The target is a phage tail protein from Gammaproteobacteria, possibly a single domain of it.

Target sequence: MSLKSALLKPDMHVEKRTLFGAEVNLIRLTVGQLDHYDREVRAATEAGDFGRVSVAGANLILSAICDENGKPLKTADLPTAKQLIDAHSNAAFLTAMKTLQQYCYGTVEDAKKN

Starting minibinder: SMDEKGQRLYRILKRKLNMRVLIWLFTLLVFYVRAKQLDGDEVEELAEQVAEIFRSSESEEEGRARVMELLDD

Every structure and change in binding described here is a computer prediction, not an experimental observation.

What does I23->T + T27->P + R34->A + E61->A do to the starting binder, our first reference? On the target, I23 contacts D38 and R42, T27 hydrogen-bonds to Y37, R34 hydrogen-bonds to S54 and the F50 backbone, and E61 touches E109.

Result: The mutant is expected to be a weaker binder and is set aside. T23 gains a hydrogen bond to target D38, and P27 rests against Y37, V41 and V53. The polar bonds lost at binder positions 27 and 34 may contribute, but no substitution is tested alone.

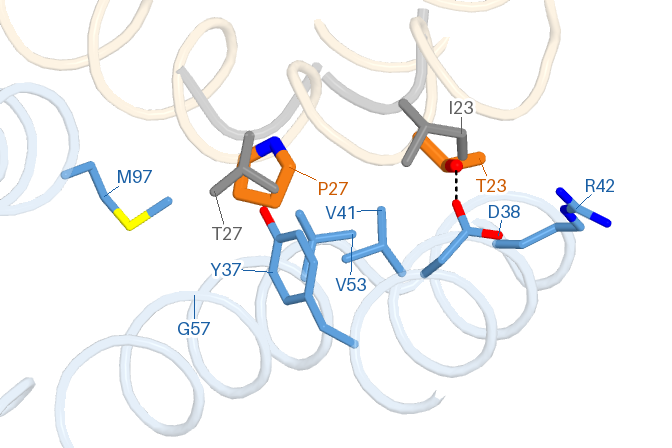
T27->P and I23->T near target Y37, D38, V41 and V53, with old side chains gray, new ones orange and target residues blue. Here and below, any dashes link polar atoms that lie close in one sampled model; a bond that most other predictions lack is treated as absent in the text.

How does G6->N + W24->F + T27->P fare? Binder G6 grazes target F50, W24 hydrogen-bonds to Q101 and lies against Y105, and T27 contacts Y37, V53 and M97.

Result: This combination is expected to enhance affinity and becomes the reference. N6 meets target F50, F24 adds L34 and Y37, and P27 fits against Y37, V41 and V53. Broader nonpolar packing plausibly outweighs the lost side-chain hydrogen bonds.

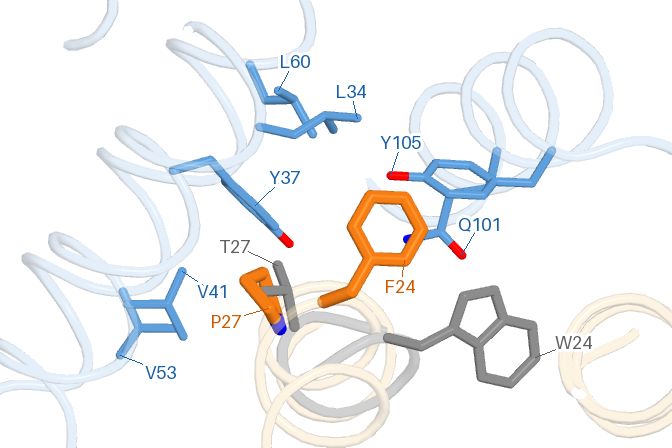
W24->F and T27->P beside target L34, Y37, V41, V53 and Y105.

What happens with N6->D + K14->R + P27->N + R64->S? Binder N6 touches target F50, K14 forms a salt bridge with E46, P27 contacts Y37, V41 and V53, and R64 leans on Y105.

Result: The mutant scores far below the reference. N27 hydrogen-bonds to target Y37 and the V53 backbone but leaves V41, while R14 and S64 make no lasting contact. Binder F24 also loses Y37, so the new bonds apparently cannot repay the losses.

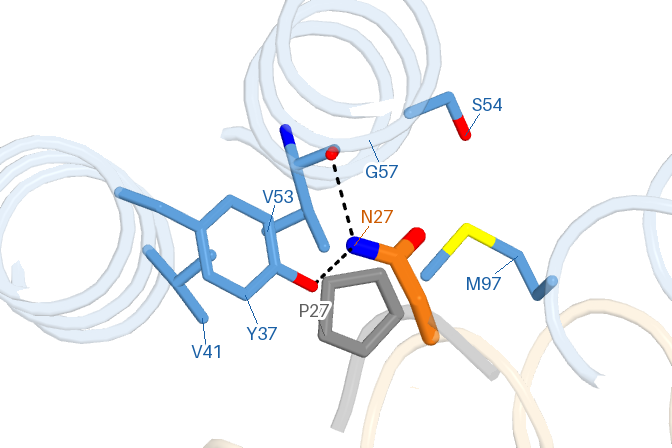
P27->N among target Y37, V41 and V53.

What about Y10->L + I23->T + V33->I + M68->T? Binder Y10 contacts target T45 and E46, I23 meets D38, V41 and R42, and M68 touches K98 and Q101. V33 has no stable partner.

Result: A stronger binder is expected, and all four substitutions are carried forward. L10 keeps target T45, T68 contacts K98 and Q102, and I33 stays out of the interface. T23 hydrogen-bonds to D38 while still touching V41 and R42. Threonine's hydroxyl and methyl seem suited to this mixed surface, though its own contribution is not isolated.

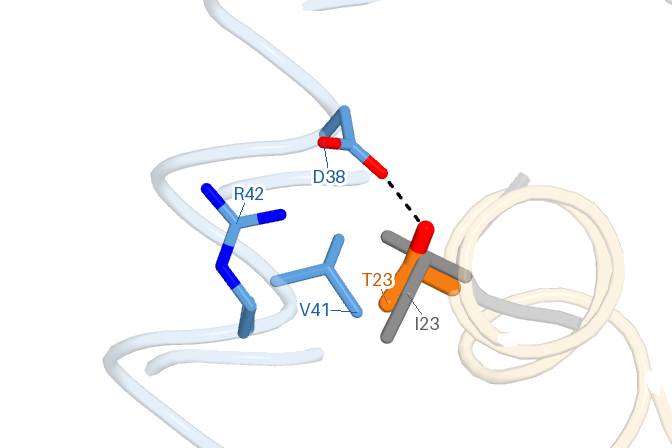
I23->T beside target D38, V41 and R42.

How does F31->V + R34->Y + D73->T compare? Binder F31 sits among target S54, N90, F93, L94 and M97, R34 hydrogen-bonds to S54, and D73 bonds to T95 and K98.

Result: It scores far below the reference, and no reliable bound arrangement emerges. Added bulk at binder position 34 or the lost terminal salt bridge could matter, as could the change at 31, but there are no contacts to check.

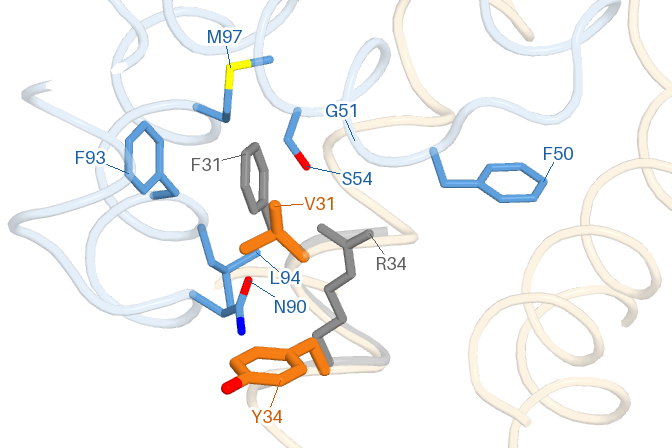
F31->V and R34->Y overlaid on the reference pose, near target S54, N90, F93 and L94.

What follows from L25->V + F31->Y + A35->G + R64->I? Binder L25 brushes target Q101, F31 occupies the patch around F93, A35 contacts N90 and A91, and R64 touches Y105.

Result: The mutant is expected to be a much weaker binder, and the model cannot place it with confidence. Glycine can loosen a helix and tyrosine's hydroxyl is costly to bury, but both explanations are guesses here.

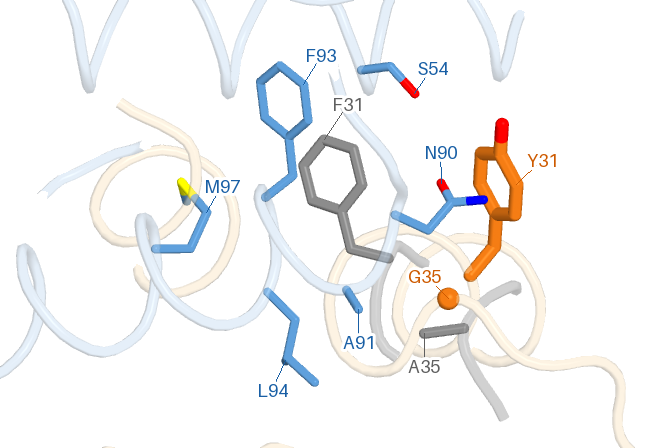
F31->Y and A35->G overlaid on the reference pose, near target N90, A91, F93 and M97.

What is the effect of V30->I + R34->A? Binder V30 only just reaches target V53, while R34 hydrogen-bonds to S54 and touches N90.

Result: The pair is expected to enhance affinity, giving a new reference. I30 now packs against target V53, A34 retains N90, and P27 gains G57. Filling a nonpolar gap while shortening a long side chain may seat the helix more snugly, even without the S54 bond.

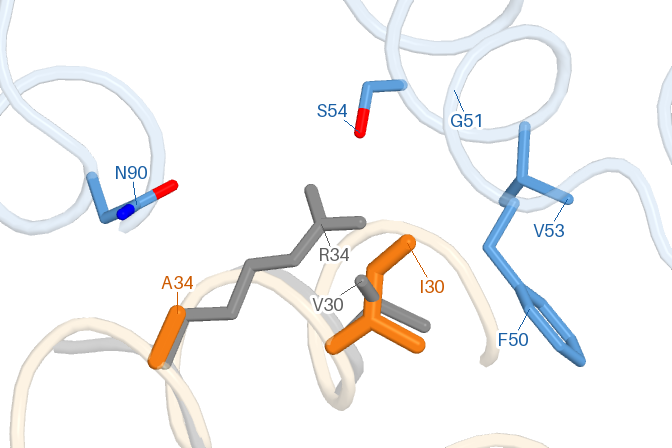
R34->A and V30->I beside target V53, S54 and N90.

How does the binder respond to M19->L + P27->F + I30->T + A65->E? M19 touches target R42, P27 nestles among Y37, V41, V53 and G57, I30 contacts V53, and A65 skims Q101.

Result: A large drop in affinity is expected, with no dependable pose. Phenylalanine may crowd the space around proline, and threonine offers target V53 less nonpolar surface, though neither idea can be confirmed.

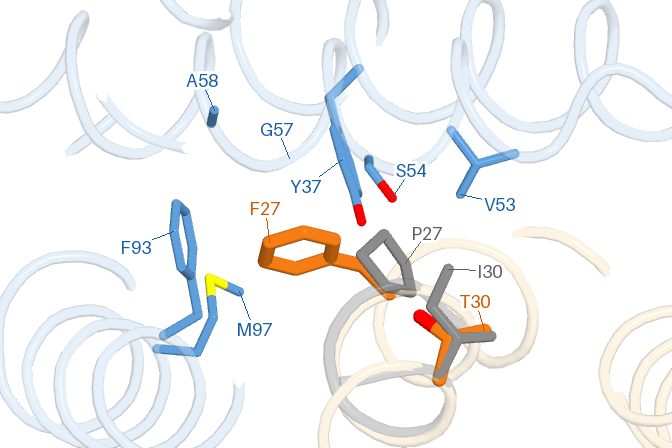
P27->F and I30->T near target Y37, V53, G57 and M97.

Where does F26->M + I30->V + T68->L + D73->N rank? Binder F26 spans target T45, F50 and V53, I30 contacts V53, T68 holds K98, and D73 engages L94, T95 and K98.

Result: It scores below the reference. M26 keeps only target F50, V30 makes glancing contacts, L68 loses the backbone bond to K98, and N73 disengages. Thinner packing and the missing salt bridge are both plausible causes.

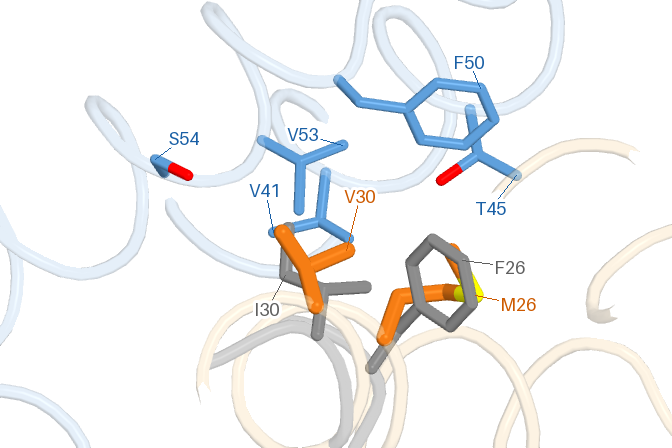
F26->M and I30->V beside target T45, F50 and V53.

What does F26->M + F31->L + Y32->E + A34->Q bring? Binder F26 covers target T45, F50 and V53, F31 contacts S54, F93, L94 and M97, Y32 rests on L94, and A34 meets N90.

Result: The mutant is expected to bind far more weakly. M26 again retains only target F50, L31 trades S54 and M97 for N90, E32 hardly reaches L94, and Q34 stays on N90. Losing nonpolar coverage at several sites together probably adds up.

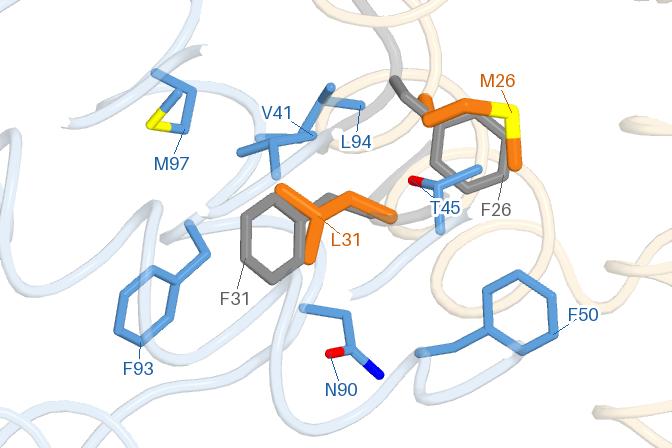
F31->L and F26->M near target T45, F50, F93, L94 and M97.

What comes of N6->D + P27->F? Binder N6 touches target F50, and P27 lies among Y37, V41, V53 and G57.

Result: This mutant scores far below the reference. F27 reaches target A56, L60 and M97 but leaves Y37 and V53, and binder positions 3, 6 and 7 all lose F50. The large ring may disturb how the binder sits, although D6 could share responsibility.

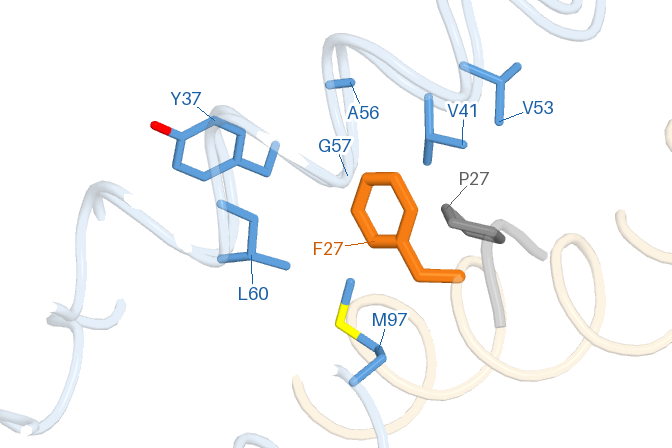
P27->F among target Y37, V41, V53, G57 and L60.

How does F26->I + A35->E perform? Binder F26 contacts target T45, F50 and V53, while A35 sits against N90 and A91.

Result: It is expected to reduce affinity sharply. I26 exchanges target F50 for V41, and E35 adds a hydrogen bond to the A91 backbone. Lost aromatic packing or a charge in close quarters might be the cost, but the contacts do not clearly explain so large a fall.

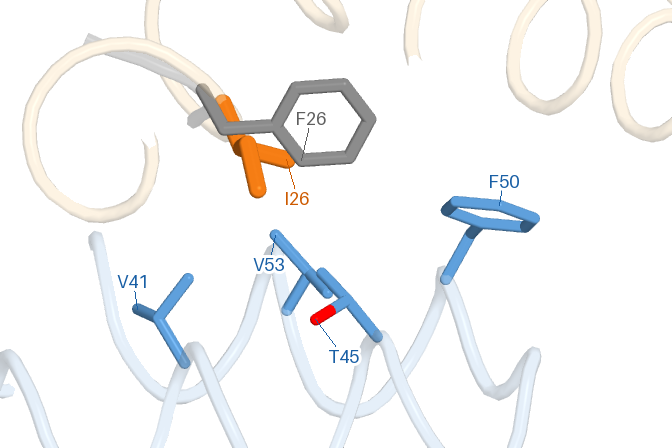
F26->I beside target V41, T45, F50 and V53.

What about Y32->I + A35->I + D72->E? Binder Y32 contacts target L94, A35 meets N90 and A91, and D72 lightly touches L94 and K98.

Result: A far weaker binder is expected, and its placement is uncertain. Binder position 35 has now been changed in three unfavorable mutants, suggesting that alanine's small size and helix preference suit it, though other substitutions accompany each change.

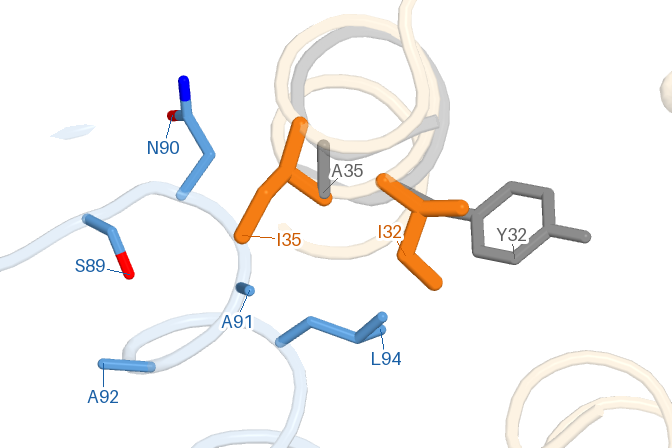
A35->I and Y32->I overlaid on the reference pose, near target N90, A91 and L94.

What happens with Q7->F + P27->A + E69->Q + D73->E? Binder Q7 touches target F50, P27 contacts Y37, V41, V53 and G57, and D73 bonds to T95 and K98. E69 has no regular partner.

Result: The mutant falls far below the reference in score. F7 moves to target T45, A27 contacts just Y37 and M97, and E73 detaches despite keeping its charge. Binder T23 also loses its bond to D38, so the damage seems spread across the interface.

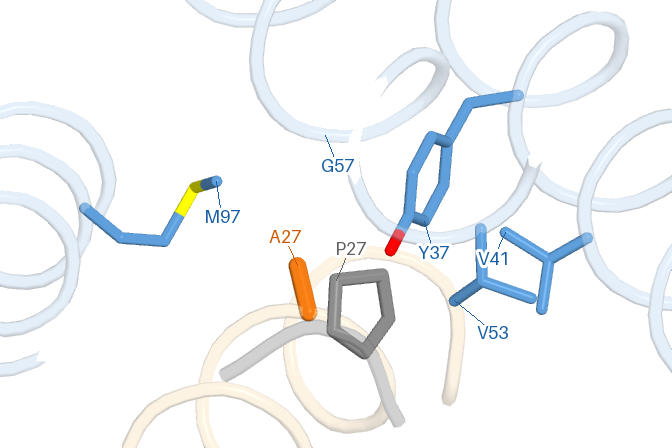
P27->A among target Y37, V41, V53 and M97.

How does F24->V + P27->A + F31->T compare? Binder F24 contacts target L34, Y37 and Y105, P27 sits by V41 and V53, and F31 meets S54, F93, L94 and M97.

Result: It scores about level with the reference, which stays in place. V24 keeps target Y105, A27 touches M97, and T31 retains F93, L94 and M97. New hydrogen bonds from binder V24 and R64 to Q101, and from T23 to Y37, may compensate. None of the three replaced side chains appears indispensable.

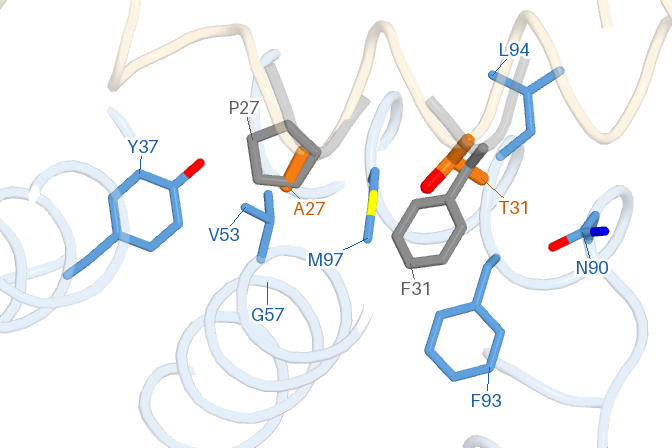
F31->T and P27->A near target Y37, V53, F93, L94 and M97.

What does Q7->H + M19->F do? Binder Q7 lies against target F50, and M19 against R42.

Result: The pair is expected to reduce affinity. Both rings keep the same partners, while binder T68 and D73 lose some contacts around target K98. The local contacts offer no clear explanation.

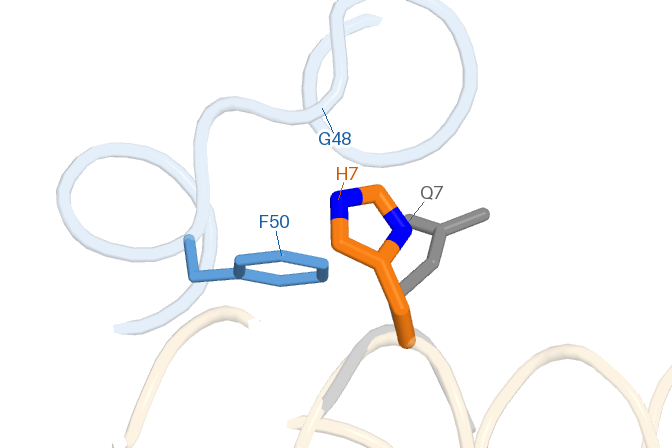
Q7->H beside target G48 and F50.

How does L10->K + F24->G + I30->Q + A35->S fare? Binder L10 touches target T45, F24 contacts L34, Y37 and Y105, I30 meets V53, and A35 rests on N90 and A91.

Result: Much weaker binding is expected, and the pose moves. K10 disengages, G24 and S35 scarcely touch the target, and Q30 now hydrogen-bonds to D38. Stripping several nonpolar contacts probably leaves too little to fix the original position.

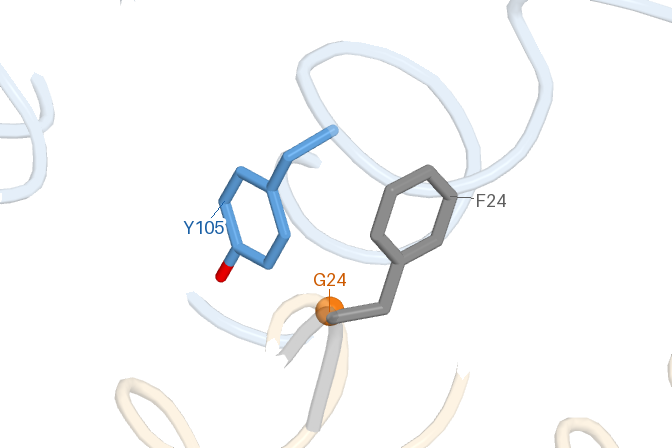
F24->G near target Y105, with the reference binder overlaid on the mutant's pose.

What follows from F24->Y + E61->R? Binder F24 contacts target L34, Y37 and Y105, while E61 grazes V108.

Result: The mutant scores far below the reference, despite a new salt bridge from R61 to target E109. Y24 hydrogen-bonds to Q101 but leaves L34 and Y37, and T23 loses its bond to D38. The added hydroxyl may favor a ring position that packs less well.

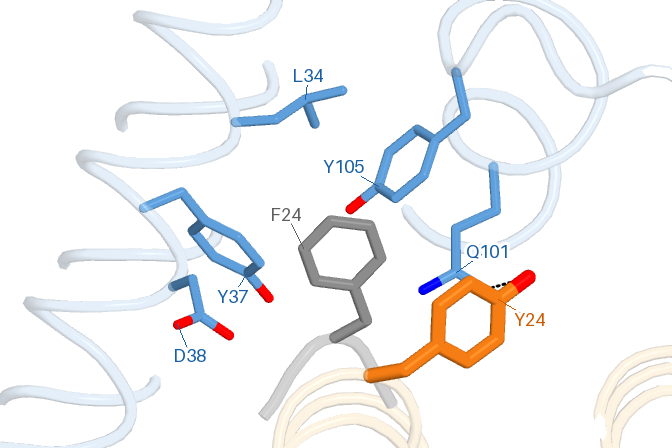
F24->Y among target L34, Y37, Q101 and Y105.

What is the effect of F24->Y + F26->S + I30->T + E62->D? Binder F24 contacts target L34, Y37 and Y105, F26 spans T45, F50 and V53, and I30 meets V53. E62 has no stable partner.

Result: A weaker binder is expected. Y24 again leaves target L34 and Y37, S26 hydrogen-bonds to T45 but loses F50 and V53, and T30 moves to F50. Polar groups seem a poor exchange for this nonpolar packing.

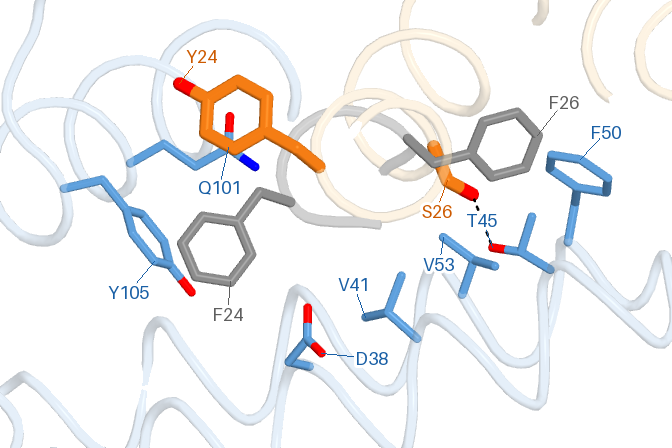
F24->Y and F26->S near target T45, F50, Q101 and Y105.

The best design overall carries G6->N + Y10->L + I23->T + W24->F + T27->P + V30->I + V33->I + R34->A + M68->T. It scores far above the starting binder, and its interface is predicted with confidence.

Final sequence: SMDEKNQRLLRILKRKLNMRVLTFLFPLLIFYIAAKQLDGDEVEELAEQVAEIFRSSESEEEGRARVTELLDD

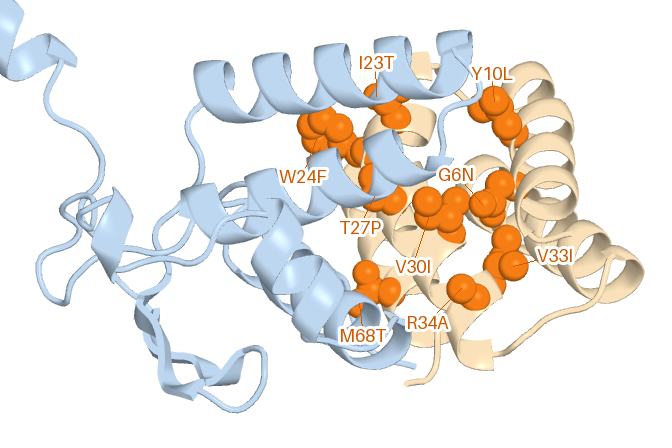
The final complex, with the target pale blue, the binder pale orange and side chains that differ from the start as orange spheres.

Against this target, the predictions favor a largely nonpolar face on the binder's second helix. F26 covers target T45, F50 and V53, I30 adds to the V53 contact, and a compact residue at 27, proline in the best design, fits by Y37, V41 and G57. F24 reaches target L34, Y37 and Y105, while F31 meets F93, L94 and M97, although one mutant with smaller residues at 24, 27 and 31 holds level. Alanine is favored at binder positions 34 and 35, beside target N90.

Around that face, the binder's first helix touches target F50 and T45, binder R20 and T23 bond to D38, and binder T68, L71 and D73 hold K98. The predictions argue against a bulky ring at binder position 27, tyrosine at 24, polar residues at 30, and replacing F26, A35 or D73, with the caution that every mutant combines substitutions. Above all, they discourage giving up snug nonpolar packing for an extra hydrogen bond or salt bridge.